# Substitutions in a nanobody against a PadR family regulator

This site on a PadR family transcriptional regulator posed a mixed chemical problem. Aromatic and aliphatic side chains lay among lysines, arginines and glutamates, so a binder had to cover nonpolar surface while leaving charged groups either paired or in water.

Target sequence: MIPSQMLKGILEGCVLKVICDSETYGYEISQKLREHGFEEISEGTIYPLLLRMEKNGLIEATYKASALGPKRKYFHITGEGKKELTDFLTAYREMEQAVRHLFAEGRQEAAEGKTEAAGKGSGAAK

Starting nanobody: QVQLQESGGGLEQPGGSLRLSCATSGVIFSDLILGWYRQAPGKQRELVATFFSDDDTDYADFVEGRFTISRDNAKNTVYLQMNGLRPEDTAVYYCHAVLVDDSTGNDTNYWGQGTQVTVSS

The predicted pose of the binder on its target:
């Protein structure tokens, strides 16, 4: 289970990835994210993201016939969205490598180099 | 104070119909993403339907065209018309709203108390 605070900066990129891989709709996006291990994601979290991404030009919608009921709103990634997705993946890989390096090098490097003068900073927000 | 009040639940026969209502107050109605969720005993709460904007809705796959979400802006009320009811639709149905904050991205979720829908087997 991934804490919501940890997800806050990552979720848009994950939603973009789902949309990039296939034309899809809001309910299906949340189902696909749960299938990949994002088990606590709700549609109440996903839907505001979709609206912002559409407003910002990262995705756009097409309305398609449903076998039952009204037409369904499907999302497609745009060129701007693909660029944003690429930038996200690059940044995520850099972050992953930094964290992996920190944990692999052990406590000695962390104890020596980075906390010597600061102790605990007031700059928790970046 | 944001309030969501559901009504319209009850007991029905298979194949029957119910109309759920949710009156909203304490918030600008047009700023909301509105929806209905349900929770059956021993199960997780799950999406039934969401209303994005005037022409944009989304439904869980299990709805299969049987339910329709709609709203009346003059009454600040969202509805769920439920047709073709089945015993597996038995659950507490919750009204849901998200107040979207584009400036911060810190959206606020609101929930009603729930209304019981029971479909006899």
């Amino acid at each position: 289970m991934i804490p919501s605070q940890m997800l806050k900066g990552i979720l848009e990129g994950c939603v973009l990835k789902v949309i990039c891989d296939s034309e899809t709709y809001g309910y299906e996006i949340s189902q696909k994210l749960r299938e990949h291990g994002f088990e606590e994601i709700s549609e109440g979290t996903i839907y505001p993201l979709l609206l912002r991404m559409e407003k910002n030009g990262l995705i756009e919608a097409t309305y398609k016939a449903s076998a039952l009921g009204p037409k369904r709103k499907y999302f497609h990634i745009t060129g701007e969205g693909k660029k944003e997705l690429t930038d996200f993946l690059t940044a995520y890989r850099e972050m992953e490598q930094a964290v992996r390096h920190l944990f692999a090098e052990g406590r000695q490097e962390a104890a020596e180099g980075k906390t010597e003068a600061a102790g605990k900073g007031s700059g928790a927000a970046k | 104070q944001v309030q969501l009040q559901e009504s319209g639940g009850g007991l029905e026969q298979p194949g029957g119909s119910l109309r759920l209502s949710c009156a909203t107050s304490g918030v600008i109605f047009s700023d909301l993403i509105l929806g209905w969720y349900r929770q059956a005993p021993g199960k997780q709460r799950e999406l039934v339907a969401t209303f994005f904007s005037d022409d944009d809705t989304d439904y869980a796959d299990f709805v299969e065209g049987r339910f329709t979400i709609s709203r009346d802006n003059a009454k600040n009320t969202v509805y769920l018309q439920m047709n073709g009811l089945r015993p597996e639709d038995t659950a507490v149905y919750y009204c849901h709203a998200v107040l979207v904050d584009d400036s911060t991205g810190n959206d606020t979720n609101y929930w009603g108390q729930g209304t019981q829908v029971t479909v006899s087997s």

All structures and outcomes were computed by prediction, and none was measured in an assay. Residues are numbered sequentially along each chain, without an antibody numbering scheme, and every substitution was in the binder. Each trial was built on and compared with the current lead, initially the starting nanobody.

## CDR2 and CDR3 around the target helices

Trial 1 made T57L+N109H. Binder T57 had no stable contact, and N109 grazed target G44. For this binder, the pair was predicted to hinder binding severely. L57 only brushed target K71 while H109 settled against G44, contacts that did not explain the loss.

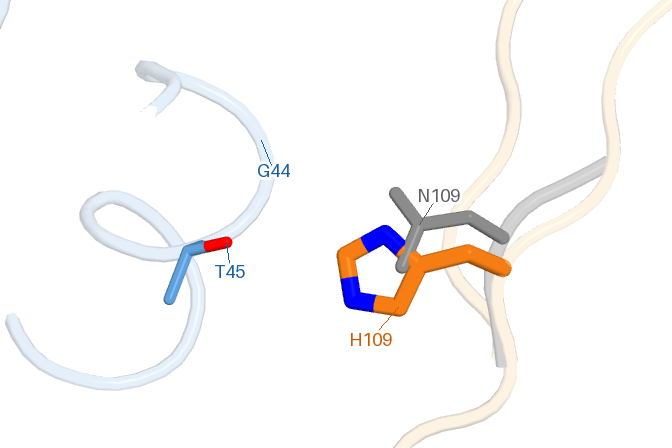
N109H beside target G44 and T45, with the old side chain gray, the new one orange and target residues blue. These views use one predicted model apiece and draw its polar contacts as dashes; the discussion ignores those that don't recur across predictions.

Trial 2, D101V+N109F, replaced residues that lightly touched target R52 and G44, respectively. The prediction made it a loser by a wide margin. The variant could not be placed reliably on the target, leaving the cause unresolved.

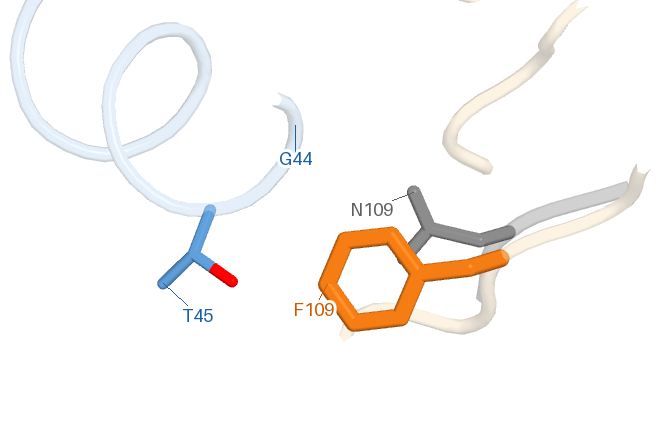
N109F beside target G44 and T45.

Trial 3 tested D102E+N106D. Binder D102 had formed salt bridges with target R52 and K55, and N106 had hydrogen-bonded to target K8. Predicted binding strength seemed level with the current lead, which was retained. Neither new residue held a contact, suggesting that these polar interactions had contributed little, as is common where water competes for them.

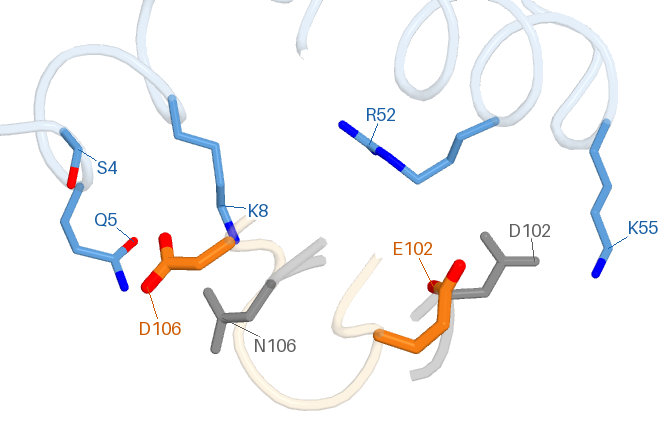
D102E+N106D with target S4, Q5, K8, R52 and K55.

Trial 4 made T50W+V98L+G105W. Binder T50 had rested on target Y47 and V98 on target G44 and P48, while G105 skimmed target R52. Against the target, the modelled variant performed far worse than the current lead. W50 met target G44 and Y47, and W105 reached target K8, but L98 kept only a faint contact. Binder I33 also lost target Y47, and D107 lost target P48. The added bulk may have disturbed a close fit over this helix.

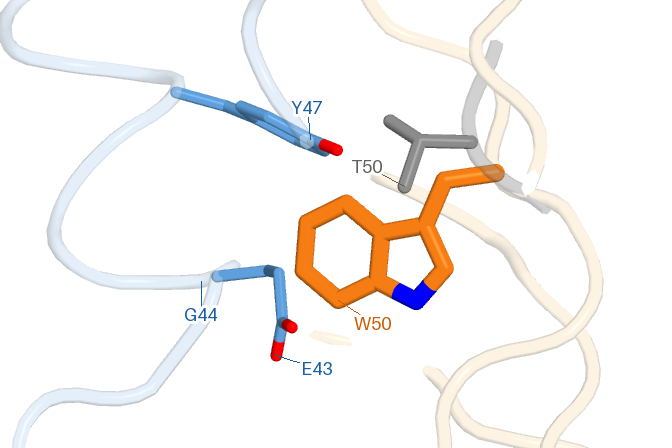
T50W with target E43, G44 and Y47.

## CDR2 and the target strands

Trial 5 combined D56S+T57L+D101G. Binder D56 had formed a salt bridge with target K73, T57 had no steady partner, and D101 grazed target R52. The combination was predicted to help binding and became the current lead. L57 lay against target P70, and its backbone hydrogen-bonded to that of K71 and K73. Binder S56 touched target Y63 and K73, and D54 gained a hydrogen bond to Y63. Pairing with the strand probably outweighed the loss of the binder's salt bridges at 56 and 102, although no substitution was isolated.

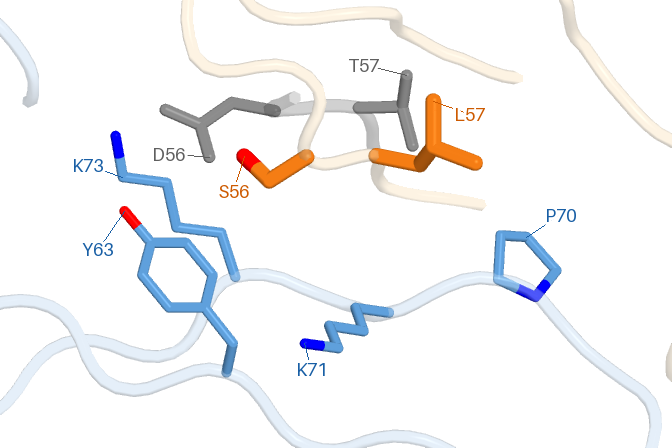
D56S+T57L with target Y63, P70, K71 and K73.

Trial 6 made S56D+Y59M. Binder S56 had contacted target Y63 and K73, while Y59 lay on target P70 and made a backbone hydrogen bond to R72. The pair counted as a loser for predicted binding. D56 recovered its salt bridge and hydrogen-bonded to target Y63, but M59 made only glancing contacts. Either losing the tyrosine cost more than the aspartate returned, or the aspartate itself was unfavorable.

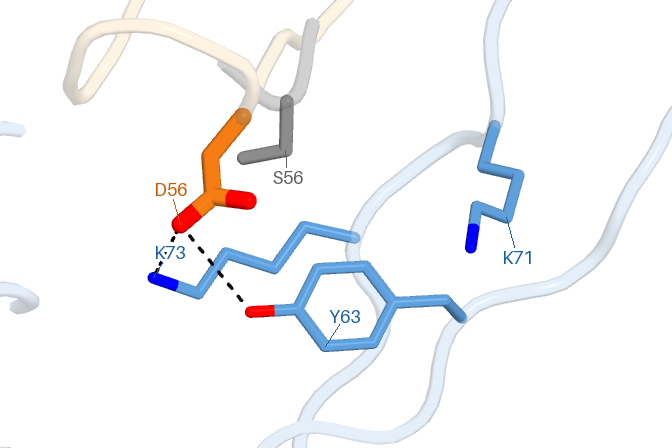
S56D with target Y63, K71 and K73.

Trial 7 tested L57N+G101V+S103A. Binder L57 had covered target P70 and paired with the strand, while G101 and S103 brushed target R52. Predicted binding strength seemed lower than for the current lead. N57 preserved the leucine's contacts, V101 still grazed target R52, and A103 had no partner, so the contacts offered little explanation. Asparagine may suit a proline surface less well, or valine may have restricted CDR3.

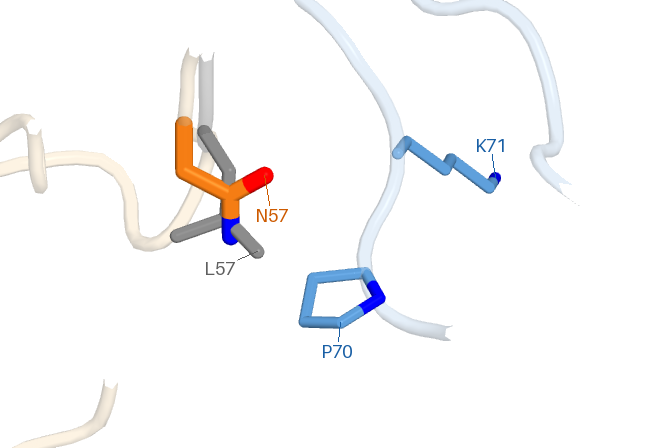
L57N with target P70 and K71.

Trial 8 made D54E+L57T+N109E. Binder D54 had bonded to target Y63 and K73, L57 had paired with the strand, and N109 had skimmed target G44. In the prediction, the variant performed far worse than the current lead. E54 had no stable partner, T57 lost the backbone hydrogen bonds, and E109 made only marginal contacts. Threonine had also lacked this pairing in the starting nanobody, making it a plausible contributor.

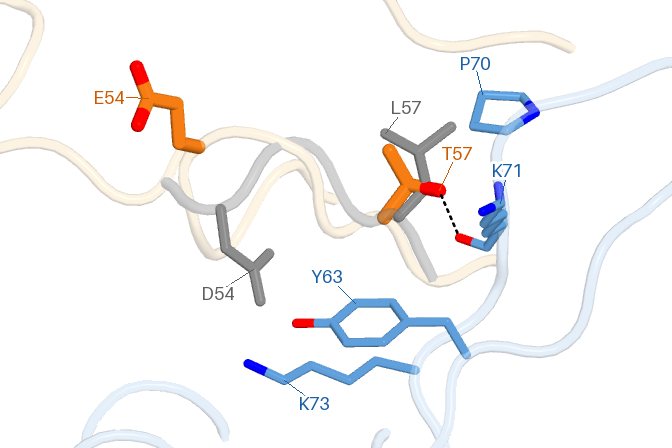
D54E+L57T with target Y63, P70, K71 and K73.

Trial 9 combined I33V+F52M+L57T. Binder I33 had covered target Y47, P48 and L51, F52 had met target Y47, L51 and K73, and L57 had lain along the strand. For this binder, the set was expected to hinder binding. V33 scarcely reached the helix, M52 lost target L51, and T57 again failed to pair. Binder D54 also approached the like-charged target E54. Thinner nonpolar coverage and a looser strand could both have mattered.

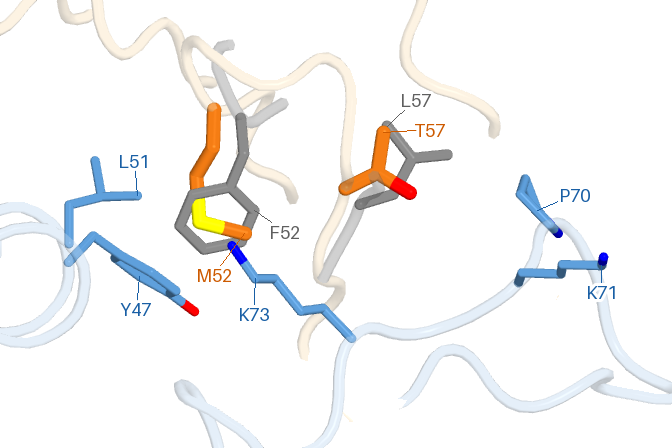
F52M+L57T with target Y47, L51, P70, K71 and K73.

Trial 10 made D54F+L57F+N106Y. Binder D54 had engaged target Y63 and K73, L57 had engaged target P70 and the strand, and N106 had grazed target K8. The calculation marked it a loser for binding. F54 and Y106 found no lasting contacts, and F57 lost the backbone pairing. A rigid ring at 57 may have kept the backbones apart.

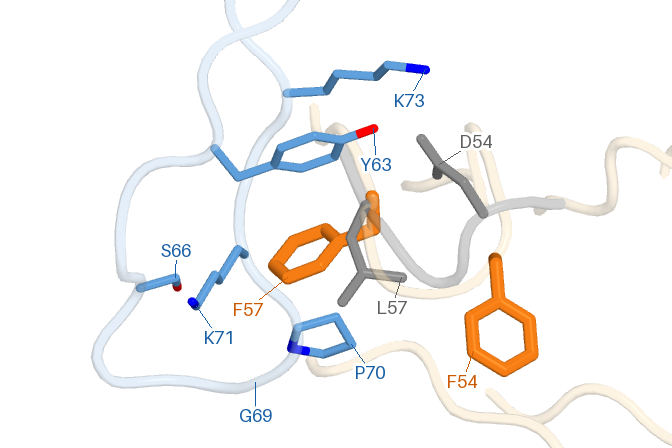
D54F+L57F with target Y63, S66, G69, P70, K71 and K73.

Trial 11 tested I33V+L57S+D58M. Binder I33 had covered the helix and L57 the strand. D58 had hydrogen-bonded to target Y47 and the backbone of G26 and Y27, and formed a salt bridge with target R72. Predicted binding strength seemed far lower than for the current lead, and no reliable binding mode emerged. Methionine cannot reproduce a carboxylate's polar network, which made D58M a likely but unisolated cause.

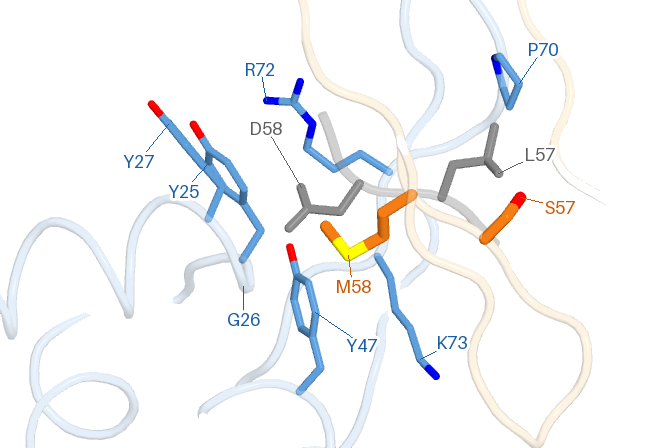
L57S+D58M with target Y25, G26, Y27, Y47, P70, R72 and K73.

## The helix face and its borders

Trial 12 made D102E+N109H, where the old residues only brushed target R52 and G44, respectively. The modelled variant performed better than the current lead and replaced it. H109 rested against target G44, and although E102 remained peripheral, binder T104 and the G101 backbone gained hydrogen bonds to target R52. CDR3 may have become better seated. Both substitutions had appeared without benefit in trials 1 and 3, so their value seemed to depend on the surrounding sequence.

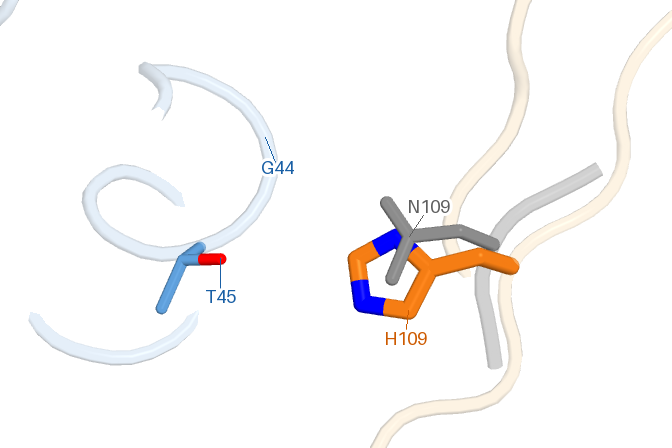
N109H with target G44 and T45.

Trial 13 combined D58Q+V98T+D107Y. Binder D58 had bonded to target Y27, Y47 and R72. V98 and D107 had contacted target P48, with D107 also forming a salt bridge to R52. The set was predicted to hinder binding greatly, and the complex could not be modelled with confidence. Removing carboxylates from beside target arginines was a plausible cause, as was placing a hydroxyl against the proline.

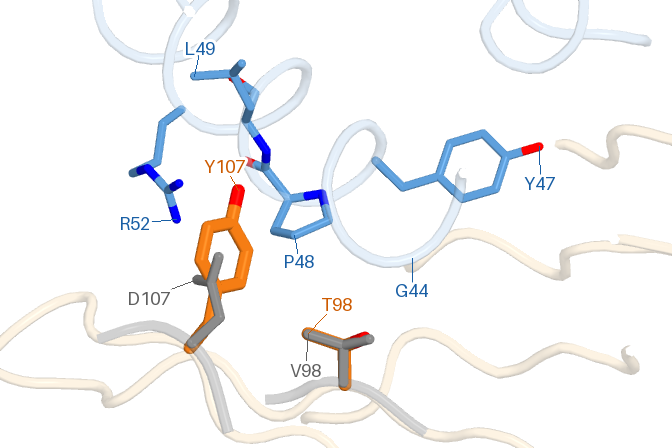
V98T+D107Y laid onto the earlier design's pose, with target G44, Y47, P48, L49 and R52.

Trial 14 made F52L+D54R+T104N. Binder F52 had touched target Y47, L51 and K73, D54 had bonded to target Y63 and K73, and T104 to target R52. The set was a predicted winner and became the current lead. L52 kept target Y47 and K73, R54 had no stable contact, and N104 hydrogen-bonded to both target E12 and R52. Binder F51, L57 and Y59 gained contacts with target P70, L68 and S66, respectively, while H109 left target G44. Closer engagement of that target loop, or the added hydrogen bond, may explain the gain. D54 appeared dispensable here, pointing further toward position 57 in trials 8 and 10.

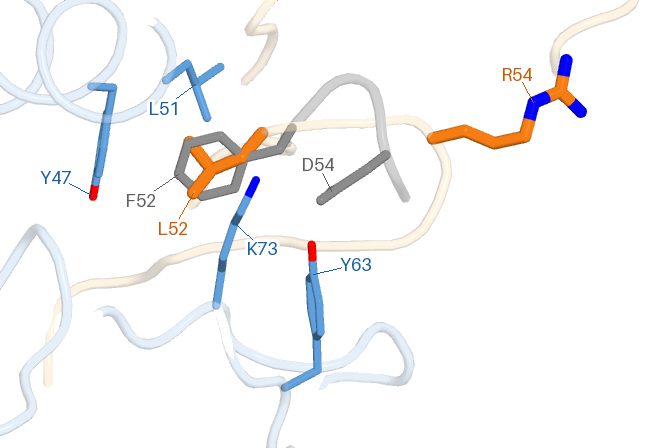
F52L+D54R with target Y47, L51, Y63 and K73.

Trial 15 tested V100L+S103Q+D107W. Binder V100 and D107 had rested on target P48, and D107 had formed a salt bridge with target R52, which S103 grazed. Against the target, the modelled variant performed far worse than the current lead. The nanobody shifted, with W107 lodged among target residues including Y27, E43 and Y47. L100 and Q103 made little or no contact, and binder F51 and L57 lost contacts around the target loop. The tryptophan probably gained its site at the expense of the wider interface.

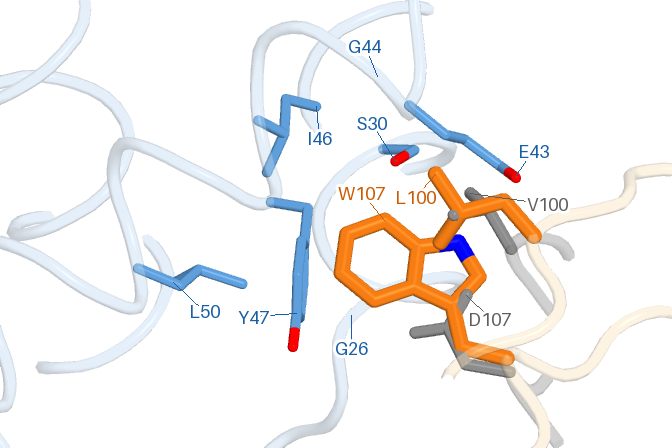
V100L+D107W with the old binder laid onto the new pose, beside target residues including Y27, E43, G44 and Y47.

## The whole interface

The best design came from trial 14 and carried F52L+D54R+D56S+T57L+D101G+D102E+T104N+N109H. Its interface was modelled confidently, and its predicted binding was far better than that of the starting nanobody.

Final sequence: QVQLQESGGGLEQPGGSLRLSCATSGVIFSDLILGWYRQAPGKQRELVATFLSRDSLDYADFVEGRFTISRDNAKNTVYLQMNGLRPEDTAVYYCHAVLVGESNGNDTHYWGQGTQVTVSS

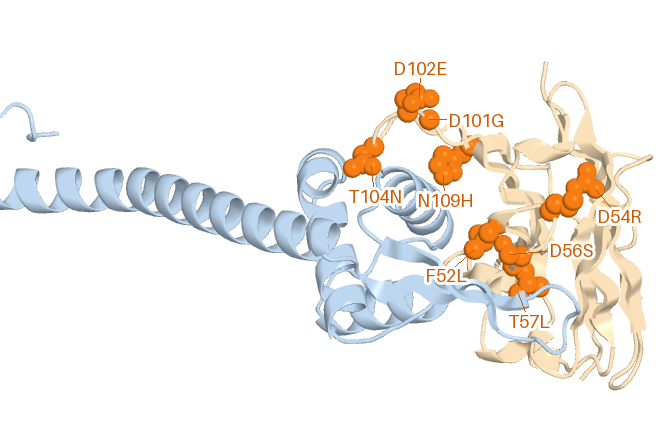
The final complex, with the target pale blue, the binder pale orange and side chains that differ from the start as orange spheres.

The predictions favored modestly sized, largely nonpolar side chains over target Y47, P48 and L51, supplied by binder I33, L47, T50, L52, V98 and V100. Along the strand they favored leucine at binder position 57, covering target P70 and pairing its backbone with K71 and K73, with a small serine at 56 and tyrosine at 59.

The favored designs also kept binder D58 within its polar network at target G26, Y27, Y47 and R72, and binder D107 beside target R52, supported by a neutral hydrogen-bonding residue at 104. The predictions disfavored variants with large aromatics at binder positions 50 or 107, replacements for L57 or D58, or a shortened I33, although all of these came with other substitutions. Salt bridges from binder positions 54, 56 and 102 appeared expendable, and extra local contacts did not pay when the fit over the helix or strand was disturbed.